User: The target is a carrier domain-containing protein from Ancylobacter: MLPTHTAVTEWMLQYIASTLELDRSAVALDARFDSYGLDSLEVAVMVGLLEDEFSLEMMEEEKQAVPSIEGIVVALVNGGKVQEG
The starting antibody Fv, numbered sequentially along each chain, is: VH: DVQLQESGPSLVKPSQTLSLTCSVTGDSITYVRRSWIRKFPGNRLEYMGYVSLSESPLYNPSLKSRISITRDTSKNQYYLDLNSVTTEDTATYYCANMRRGYWGQGTLVTVSA VL: DIVLTQSPATLSVTPGNSVSLSCRASQSVSHFLHWYQQKSHESPRLLIKYAEIRESGIPSRFRGRGRGTRFRLSINSVETEDFGMYFCQQSLEDLRTFGGGTKLEIK

This is the structural model for those sequences.
């Protein structure tokens, strides 16, 4: 059973808010990760944990999507790994 | 030039409420989780909890219903209330955002009759 | 709660020698383990984030290693400014927890 769009989105939002000690409203789904202070190493770490959490294997194209929560989720939906939400 | 400053009484009697204020300058508290940490005699650190705008606060279960962390964005301040204190609550109290390295200098609160 | 156990409690060293401090977690924290230094009358100072990444301004003699449940902080060629308390802290859970600390003192 594929994870839902909502479940994956919520997981990343929770992860980022916790990691950066931000209020959830400061983490816009369409904002670039670096715009609120998540650097590229931290993104790579998050992606690895996302793969573990949802039993996913992300392709290189999906990892290079627009670097935002929405960008990653859309790429995963287009890659058939996440249900459209 | 972000600064956090703890303020409040340095001496509190057992069974009273310990109340502290964190005043923040150089940064808005609205969109950041705002934490309290304390350091006991003997150098043990304890994360007490945080408050945020759009989420329920998180509290250390060891403090149960004794703790309340609140905020006032118009004053750019947030607060710690710890009810029913005992001498075991004697500690240095810090307000902090640990990810960003913004810690106040700490305020020693002694609980004594 | 995730319990972090630091050892040794006290580590005596002659400046110029190297030391290694240990932190063990009661369950895996992946790489969400951070190291703080706290000198007398100062607030804690972040040294190493995510087990292995030095915070900006931290000398290269500080090195972190580990993942999962076992972590070490190494200080190569200890300097007199390095004496003080060292704490590990996990951020896997929103309820952060700290280790009991290692006191680094002059031998």
């Amino acid at each position: 059973m594929l994870p839902t769009h909502t479940a994956v989105t919520e997981w990343m939002l929770q992860y980022i808010a916790s990691t950066l000690e931000l209020d959830r409203s400061a983490v816009a789904l369409d904002a670039r990760f670096d715009s609120y202070g998540l650097d590229s190493l931290e993104v790579a770490v998050m992606v690895g944990l996302l793969e573990d959490e949802f039993s996913l294997e992300m392709m290189e194209e999906e990892k290079q999507a627009v670097p935002s929560i929405e960008g990653i989720v859309v790429a995963l939906v287009n890659g058939g790994k996440v249900q459209e939400g | 030039d972000v600064q956090l400053q703890e303020s409040g009484p340095s001496l509190v009697k057992p069974s009273q409420t310990l109340s502290l204020t964190c005043s923040v300058t150089g940064d808005s508290i609205t969109y950041v989780r705002r934490s309290w940490i304390r350091k006991f005699p003997g150098n043990r650190l304890e994360y007490m909890g945080y408050v945020s705008l759009s989420e329920s606060p998180l509290y250390n279960p060891s403090l149960k219903s004794r703790i309340s962390i609140t905020r006032d964005t118009s004053k750019n301040q947030y607060y710690l209330d710890l009810n029913s204190v005992t001498t075991e609550d004697t500690a240095t109290y810090y307000c902090a955002n640990m990810r960003r390295g913004y810690w106040g200098q700490g305020t020693l609160v002694t609980v004594s009759a | 709660d995730i319990v972090l156990t630091q050892s040794p409690a006290t580590l005596s060293v002659t400046p110029g020698n190297s030391v290694s401090l240990s932190c063990r977690a009661s369950q895996s924290v992946s790489h969400f383990l951070h190291w703080y230094q706290q000198k007398s009358h100062e607030s804690p100072r972040l040294l190493i984030k995510y087990a292995e990444i030095r915070e900006s301004g931290i000398p290269s003699r500080f090195r972190g290693r580990g993942r999962g449940t076992r972590f070490r902080l190494s200080i190569n060629s200890v300097e007199t400014e390095d004496f003080g308390m060292y704490f590990c802290q996990q951020s896997l859970e929103d309820l952060r927890t700290f280790g009991g600390g290692t006191k680094l003192e002059i031998k």

Reply: All structures and outcomes here are computed predictions, not measurements.

User: How does heavy-chain L53->K/E55->Y compare with the starting design?

Reply: It is predicted to bind worse. Originally, heavy-chain L53 rests against target D23 and hydrogen-bonds to it through the backbone, while E55 forms a salt bridge with target R24. The mutant cannot be placed reliably, so the cause is unclear.

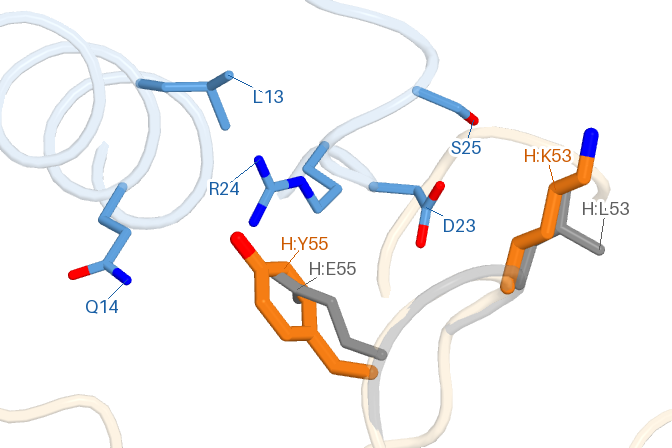
Heavy-chain L53->K/E55->Y near target D23 and R24, with old side chains gray, new ones orange and target residues blue. Dashes in these pictures mark polar contacts in a single prediction; the text goes by what most predictions agree on, which may be fewer bonds.

User: Does light-chain H31->N make binding stronger or weaker?

Reply: Neither; predicted binding is about equal. Histidine lies against target V45 and L49, while asparagine only grazes V45, suggesting this packing contributes little. The starting design stays.

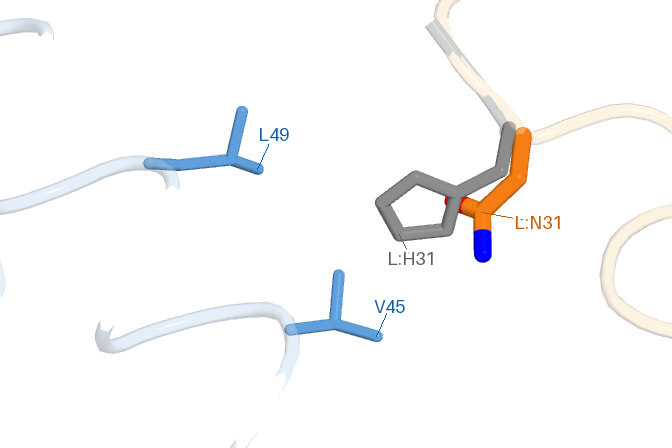
Light-chain H31->N beside target V45 and L49.

User: Does heavy-chain S52->L tend to improve or spoil binding?

Reply: It seems to do neither in the prediction, and is dropped. Leucine trades serine's hydrogen bond to target D23 for packing, which may offset that loss and others, including heavy-chain R33's contacts with target L22.

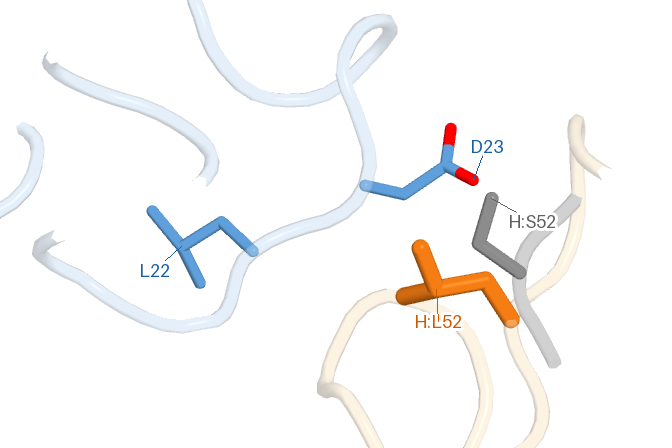
Heavy-chain S52->L beside target L22 and D23.

User: Is binding enhanced by heavy-chain S35->E/light-chain F32->A?

Reply: No, predicted binding is diminished. The glutamate brings negative charge near target E21, and alanine loses phenylalanine's packing against target Y15 and L49. Either could hurt, despite a new salt bridge between light-chain K49 and target D39.

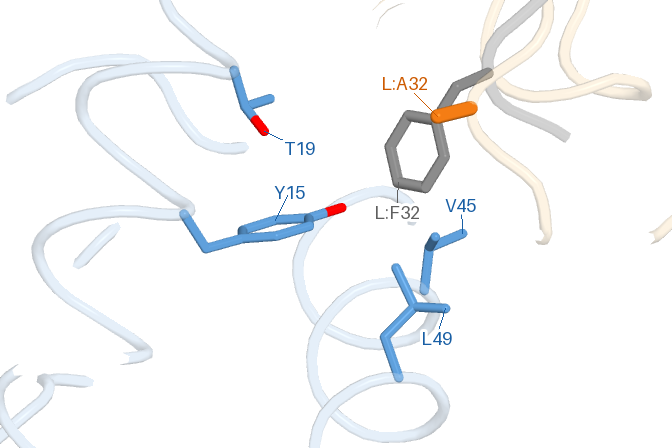
Light-chain F32->A facing target Y15 and L49.

User: Following light-chain S30->D, how does the binder compare?

Reply: It is predicted to bind better and becomes the best design so far. Both side chains only brush target L49, so the contacts do not explain the gain.

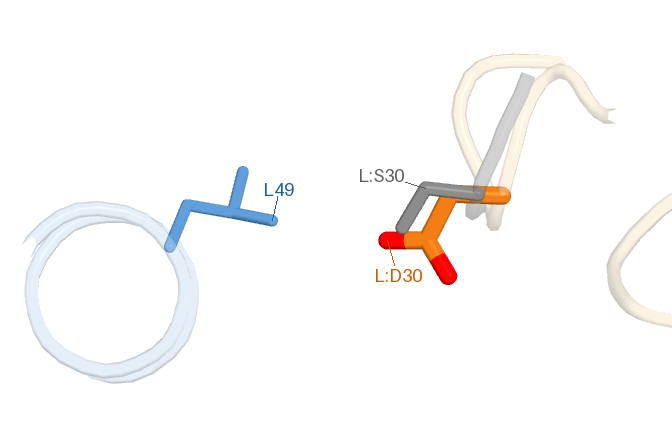
Light-chain S30->D near target L49.

User: Stronger or weaker with heavy-chain Y31->E/S52->G?

Reply: Far weaker, as modelled. Heavy-chain Y31 normally lies against target A26 and pairs backbones with target D23, which S52 also hydrogen-bonds. No dependable pose emerges, but adding an acid near D23 while removing a hydroxyl partner could be unfavorable.

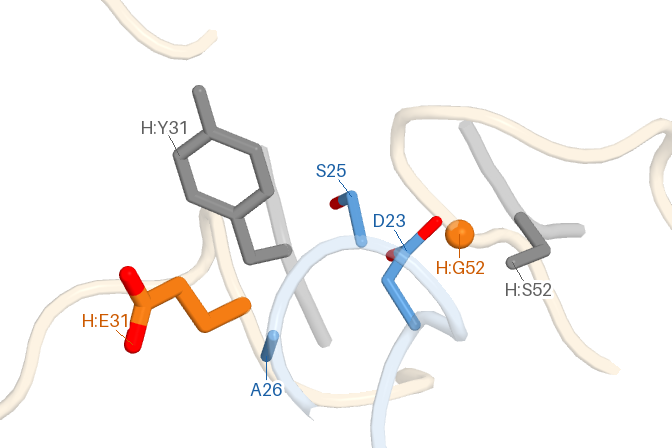
Heavy-chain Y31->E/S52->G around target D23 and A26.

User: Does heavy-chain V32->E/E55->Y improve or spoil binding?

Reply: It is predicted to spoil it badly. Heavy-chain V32 skims target E21, L22 and D23, while E55 leans on target R24. The mutant's placement is uncertain, though those target acids might repel the new glutamate.

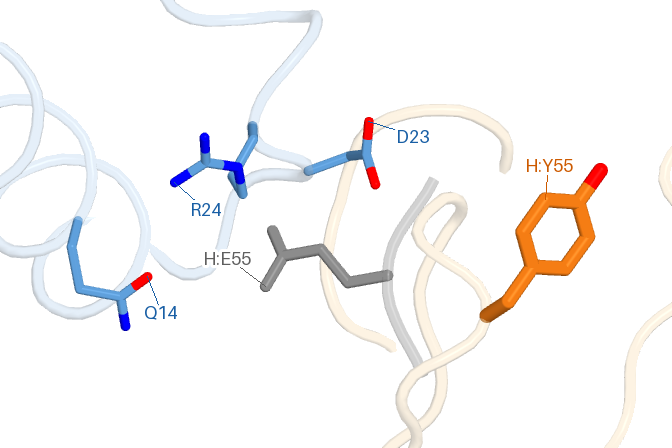
Heavy-chain E55->Y, overlaid on the earlier pose, near target D23 and R24.

User: Does heavy-chain S52->Y enhance binding?

Reply: No, computed binding is greatly diminished, with no trustworthy pose. Serine hydrogen-bonds to target D23, but leucine is tolerated without that bond, so tyrosine's large, rigid ring is the likelier problem.

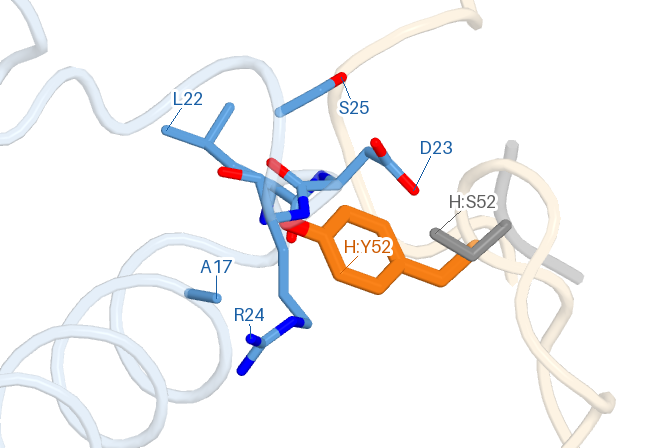
Heavy-chain S52->Y, overlaid on the earlier pose, near target L22 and D23.

User: How does heavy-chain E55->Y/N97->H compare with the best design so far?

Reply: It is predicted to bind worse. Tyrosine keeps the packing against target R24 and adds a hydrogen bond. Histidine bonds to the backbone of target L20 and E21, where asparagine hardly reaches. These added contacts leave the decline unexplained.

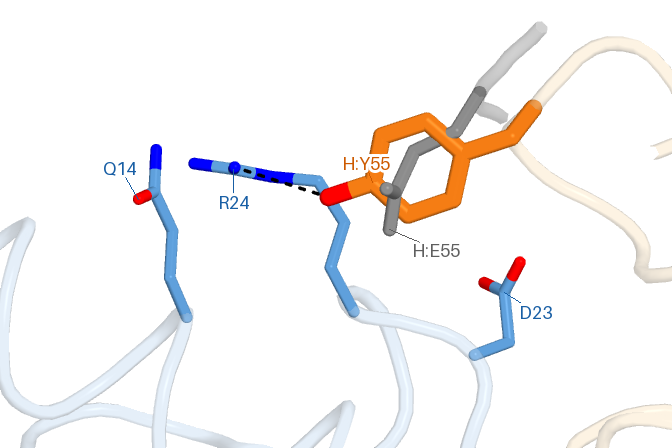
Heavy-chain E55->Y beside target D23 and R24.

User: Is heavy-chain I29->Y/E55->D stronger or weaker?

Reply: Stronger in the prediction, and both mutations carry forward. Tyrosine reaches target L22, where isoleucine makes no lasting contact. The shorter aspartate remains near target D23's negative charge but gains hydrogen bonds with D23 and the R24 backbone. Either mutation could be responsible.

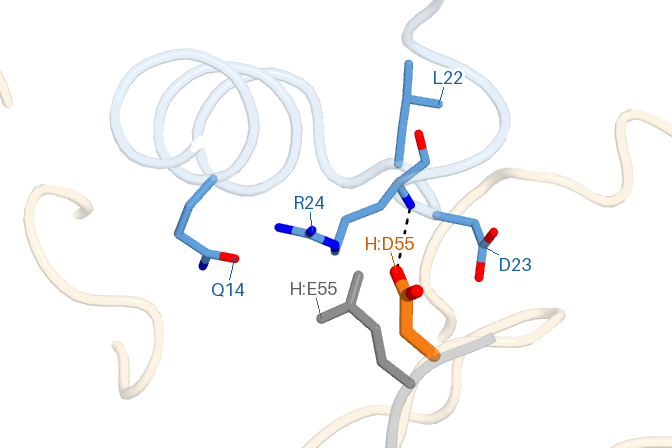
Heavy-chain E55->D beside target L22, D23 and R24.

User: Does heavy-chain D55->N help or spoil binding?

Reply: It severely spoils predicted binding. Removing a negative charge beside target D23 might look helpful, yet the mutant has no reliable pose. Aspartate's attraction to target R24 may outweigh that repulsion.

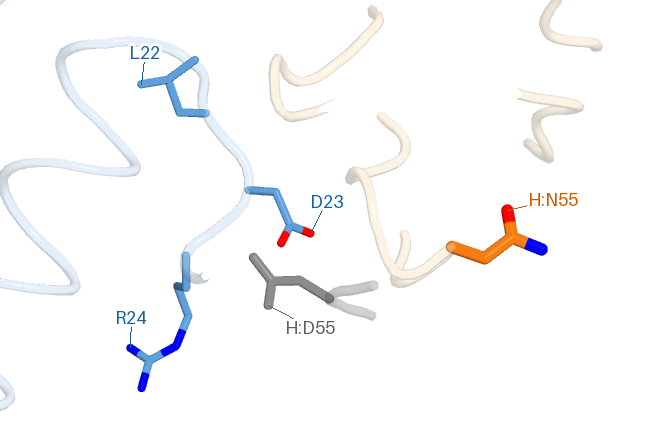
Heavy-chain D55->N, overlaid on the earlier pose, near target D23 and R24.

User: Is binding enhanced by heavy-chain L53->Y/D55->E?

Reply: No, it is expected to fall sharply. Tyrosine still touches target D23 but lacks leucine's backbone hydrogen bond, and glutamate loses aspartate's hold on target D23 and R24. A looser grip on this region probably matters, though neither mutation can be singled out.

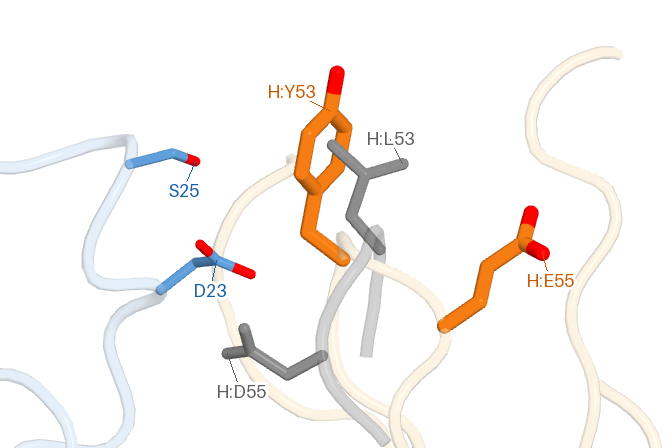
Heavy-chain L53->Y/D55->E near target D23 and S25, with the old binder overlaid on the new pose.

User: Following heavy-chain S54->H/light-chain F32->T, how does binding compare?

Reply: It is predicted to be far better, and both mutations are kept. Histidine retains the backbone bond to target D23 and replaces serine's side-chain bond with packing. Threonine only grazes target Y15 and L49, which phenylalanine presses against, while light-chain Y50 gains packing against target L41 and V45. Heavy-chain R99 also gains a backbone bond to target E21. The interface may settle more snugly through either change or both.

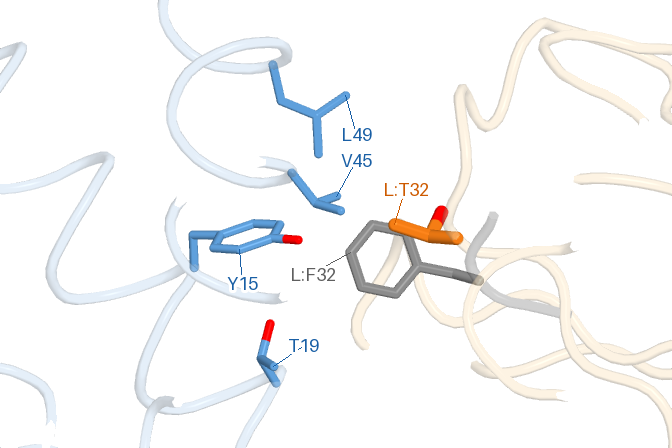
Light-chain F32->T facing target Y15, V45 and L49.

User: Stronger or weaker with heavy-chain R99->K?

Reply: About equal, as computed, so arginine stays. Lysine preserves the salt bridge with target E42 and the contacts with L20 and E21. The lost hydrogen bond to target G37's backbone appears dispensable.

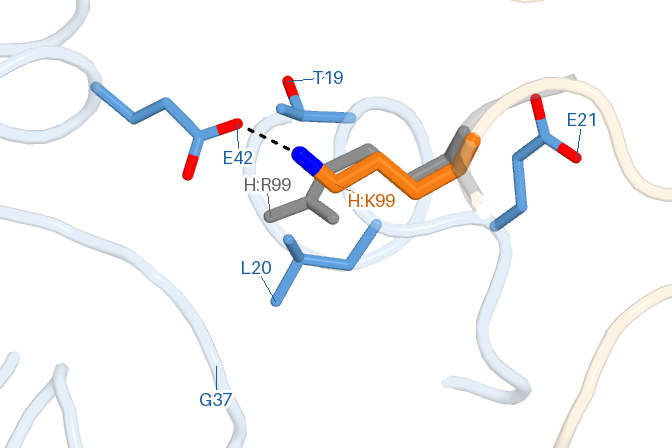
Heavy-chain R99->K among target E21, G37 and E42.

User: Does heavy-chain Y31->R improve or spoil binding?

Reply: Neither, by the prediction, so tyrosine stays. Both residues pair backbones with target D23 and touch A26. Arginine adds a bond to target S25's backbone, perhaps balancing losses elsewhere, including light-chain R96's salt bridge with target E21.

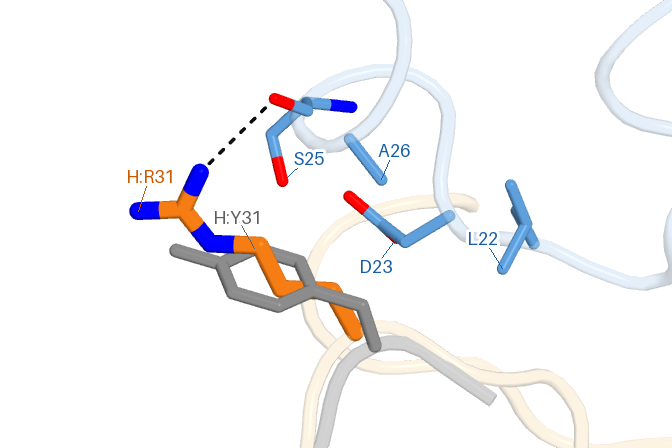
Heavy-chain Y31->R beside target D23, S25 and A26.

User: Does heavy-chain Y29->Q/light-chain R96->Y enhance binding?

Reply: No, modelled binding drops steeply. Glutamine gives up the packing against target L22. The new tyrosine hydrogen-bonds to target E21 but lacks arginine's salt bridge there and its bonds to target S18. Both losses may contribute.

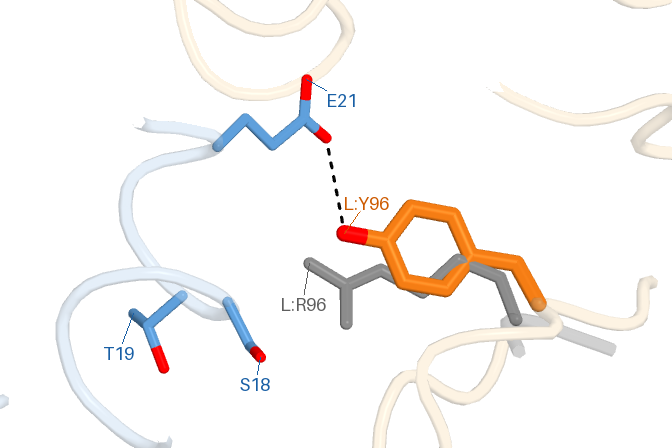
Light-chain R96->Y beside target S18 and E21.

User: How does light-chain I53->V/D94->Y compare with the best design so far?

Reply: It is predicted to bind comparably and is not kept. Valine maintains the hydrophobic contact with target L41. Tyrosine exchanges aspartate's hydrogen bonds to target Q14 and S18 for packing against S18.

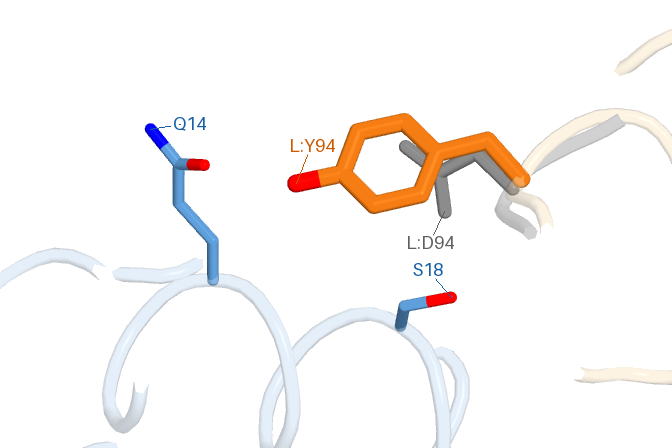
Light-chain D94->Y beside target Q14 and S18.

User: Is light-chain D94->G stronger or weaker?

Reply: Neither; expected binding is similar, so aspartate stays. Glycine loses the bonds to target Q14 and S18, while light-chain H31 gains contact with target V45. Those bonds seem to add little.

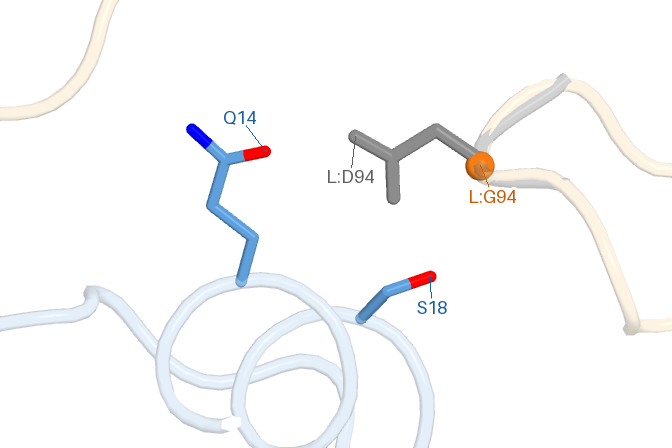
Light-chain D94->G near target Q14 and S18.

User: Which design is best overall?

Reply: The one carrying heavy-chain I29->Y/S54->H/E55->D and light-chain S30->D/F32->T. Its interface is confidently modelled, and it is predicted to bind far better than the start.

Its sequence is: VH: DVQLQESGPSLVKPSQTLSLTCSVTGDSYTYVRRSWIRKFPGNRLEYMGYVSLHDSPLYNPSLKSRISITRDTSKNQYYLDLNSVTTEDTATYYCANMRRGYWGQGTLVTVSA VL: DIVLTQSPATLSVTPGNSVSLSCRASQSVDHTLHWYQQKSHESPRLLIKYAEIRESGIPSRFRGRGRGTRFRLSINSVETEDFGMYFCQQSLEDLRTFGGGTKLEIK

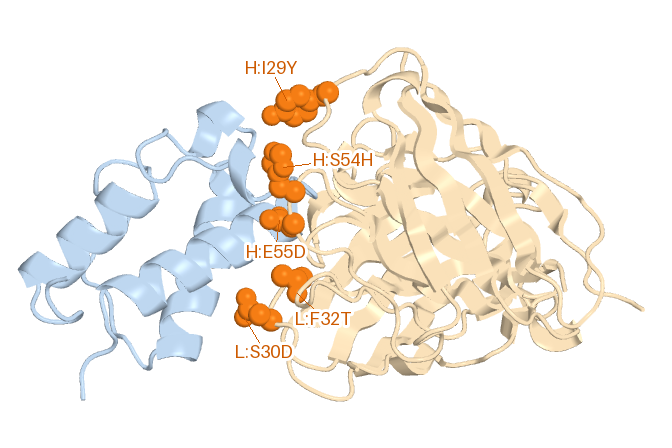
The whole complex, with the target pale blue, the binder pale orange and mutated side chains as orange spheres.

User: What does this target want from a binder?

Reply: The predictions favor a close grip on the target's E21–D23 loop and adjoining R24. Heavy-chain positions 31, 33, 53 and 54 supply backbone hydrogen bonds, and position 55 favors a short acid. Positive side chains at heavy-chain 99, either arginine or lysine, and light-chain 96 meet target E42 and E21, respectively. Light-chain Y50, I53 and L92 cover the hydrophobic target residues L41, V45 and L49.

Rings at heavy-chain 29 and 54 and threonine at light-chain 32 are favored too, though each arrives alongside another mutation. Light-chain D30 helps for unclear reasons, while light-chain 31 and 94 tolerate change.

The predictions argue against tyrosine at heavy-chain 52 and asparagine at 55. Paired mutations also suggest avoiding tyrosine at heavy-chain 55 and extra acids at heavy-chain 31, 32 or 35, close to the target's acidic loop.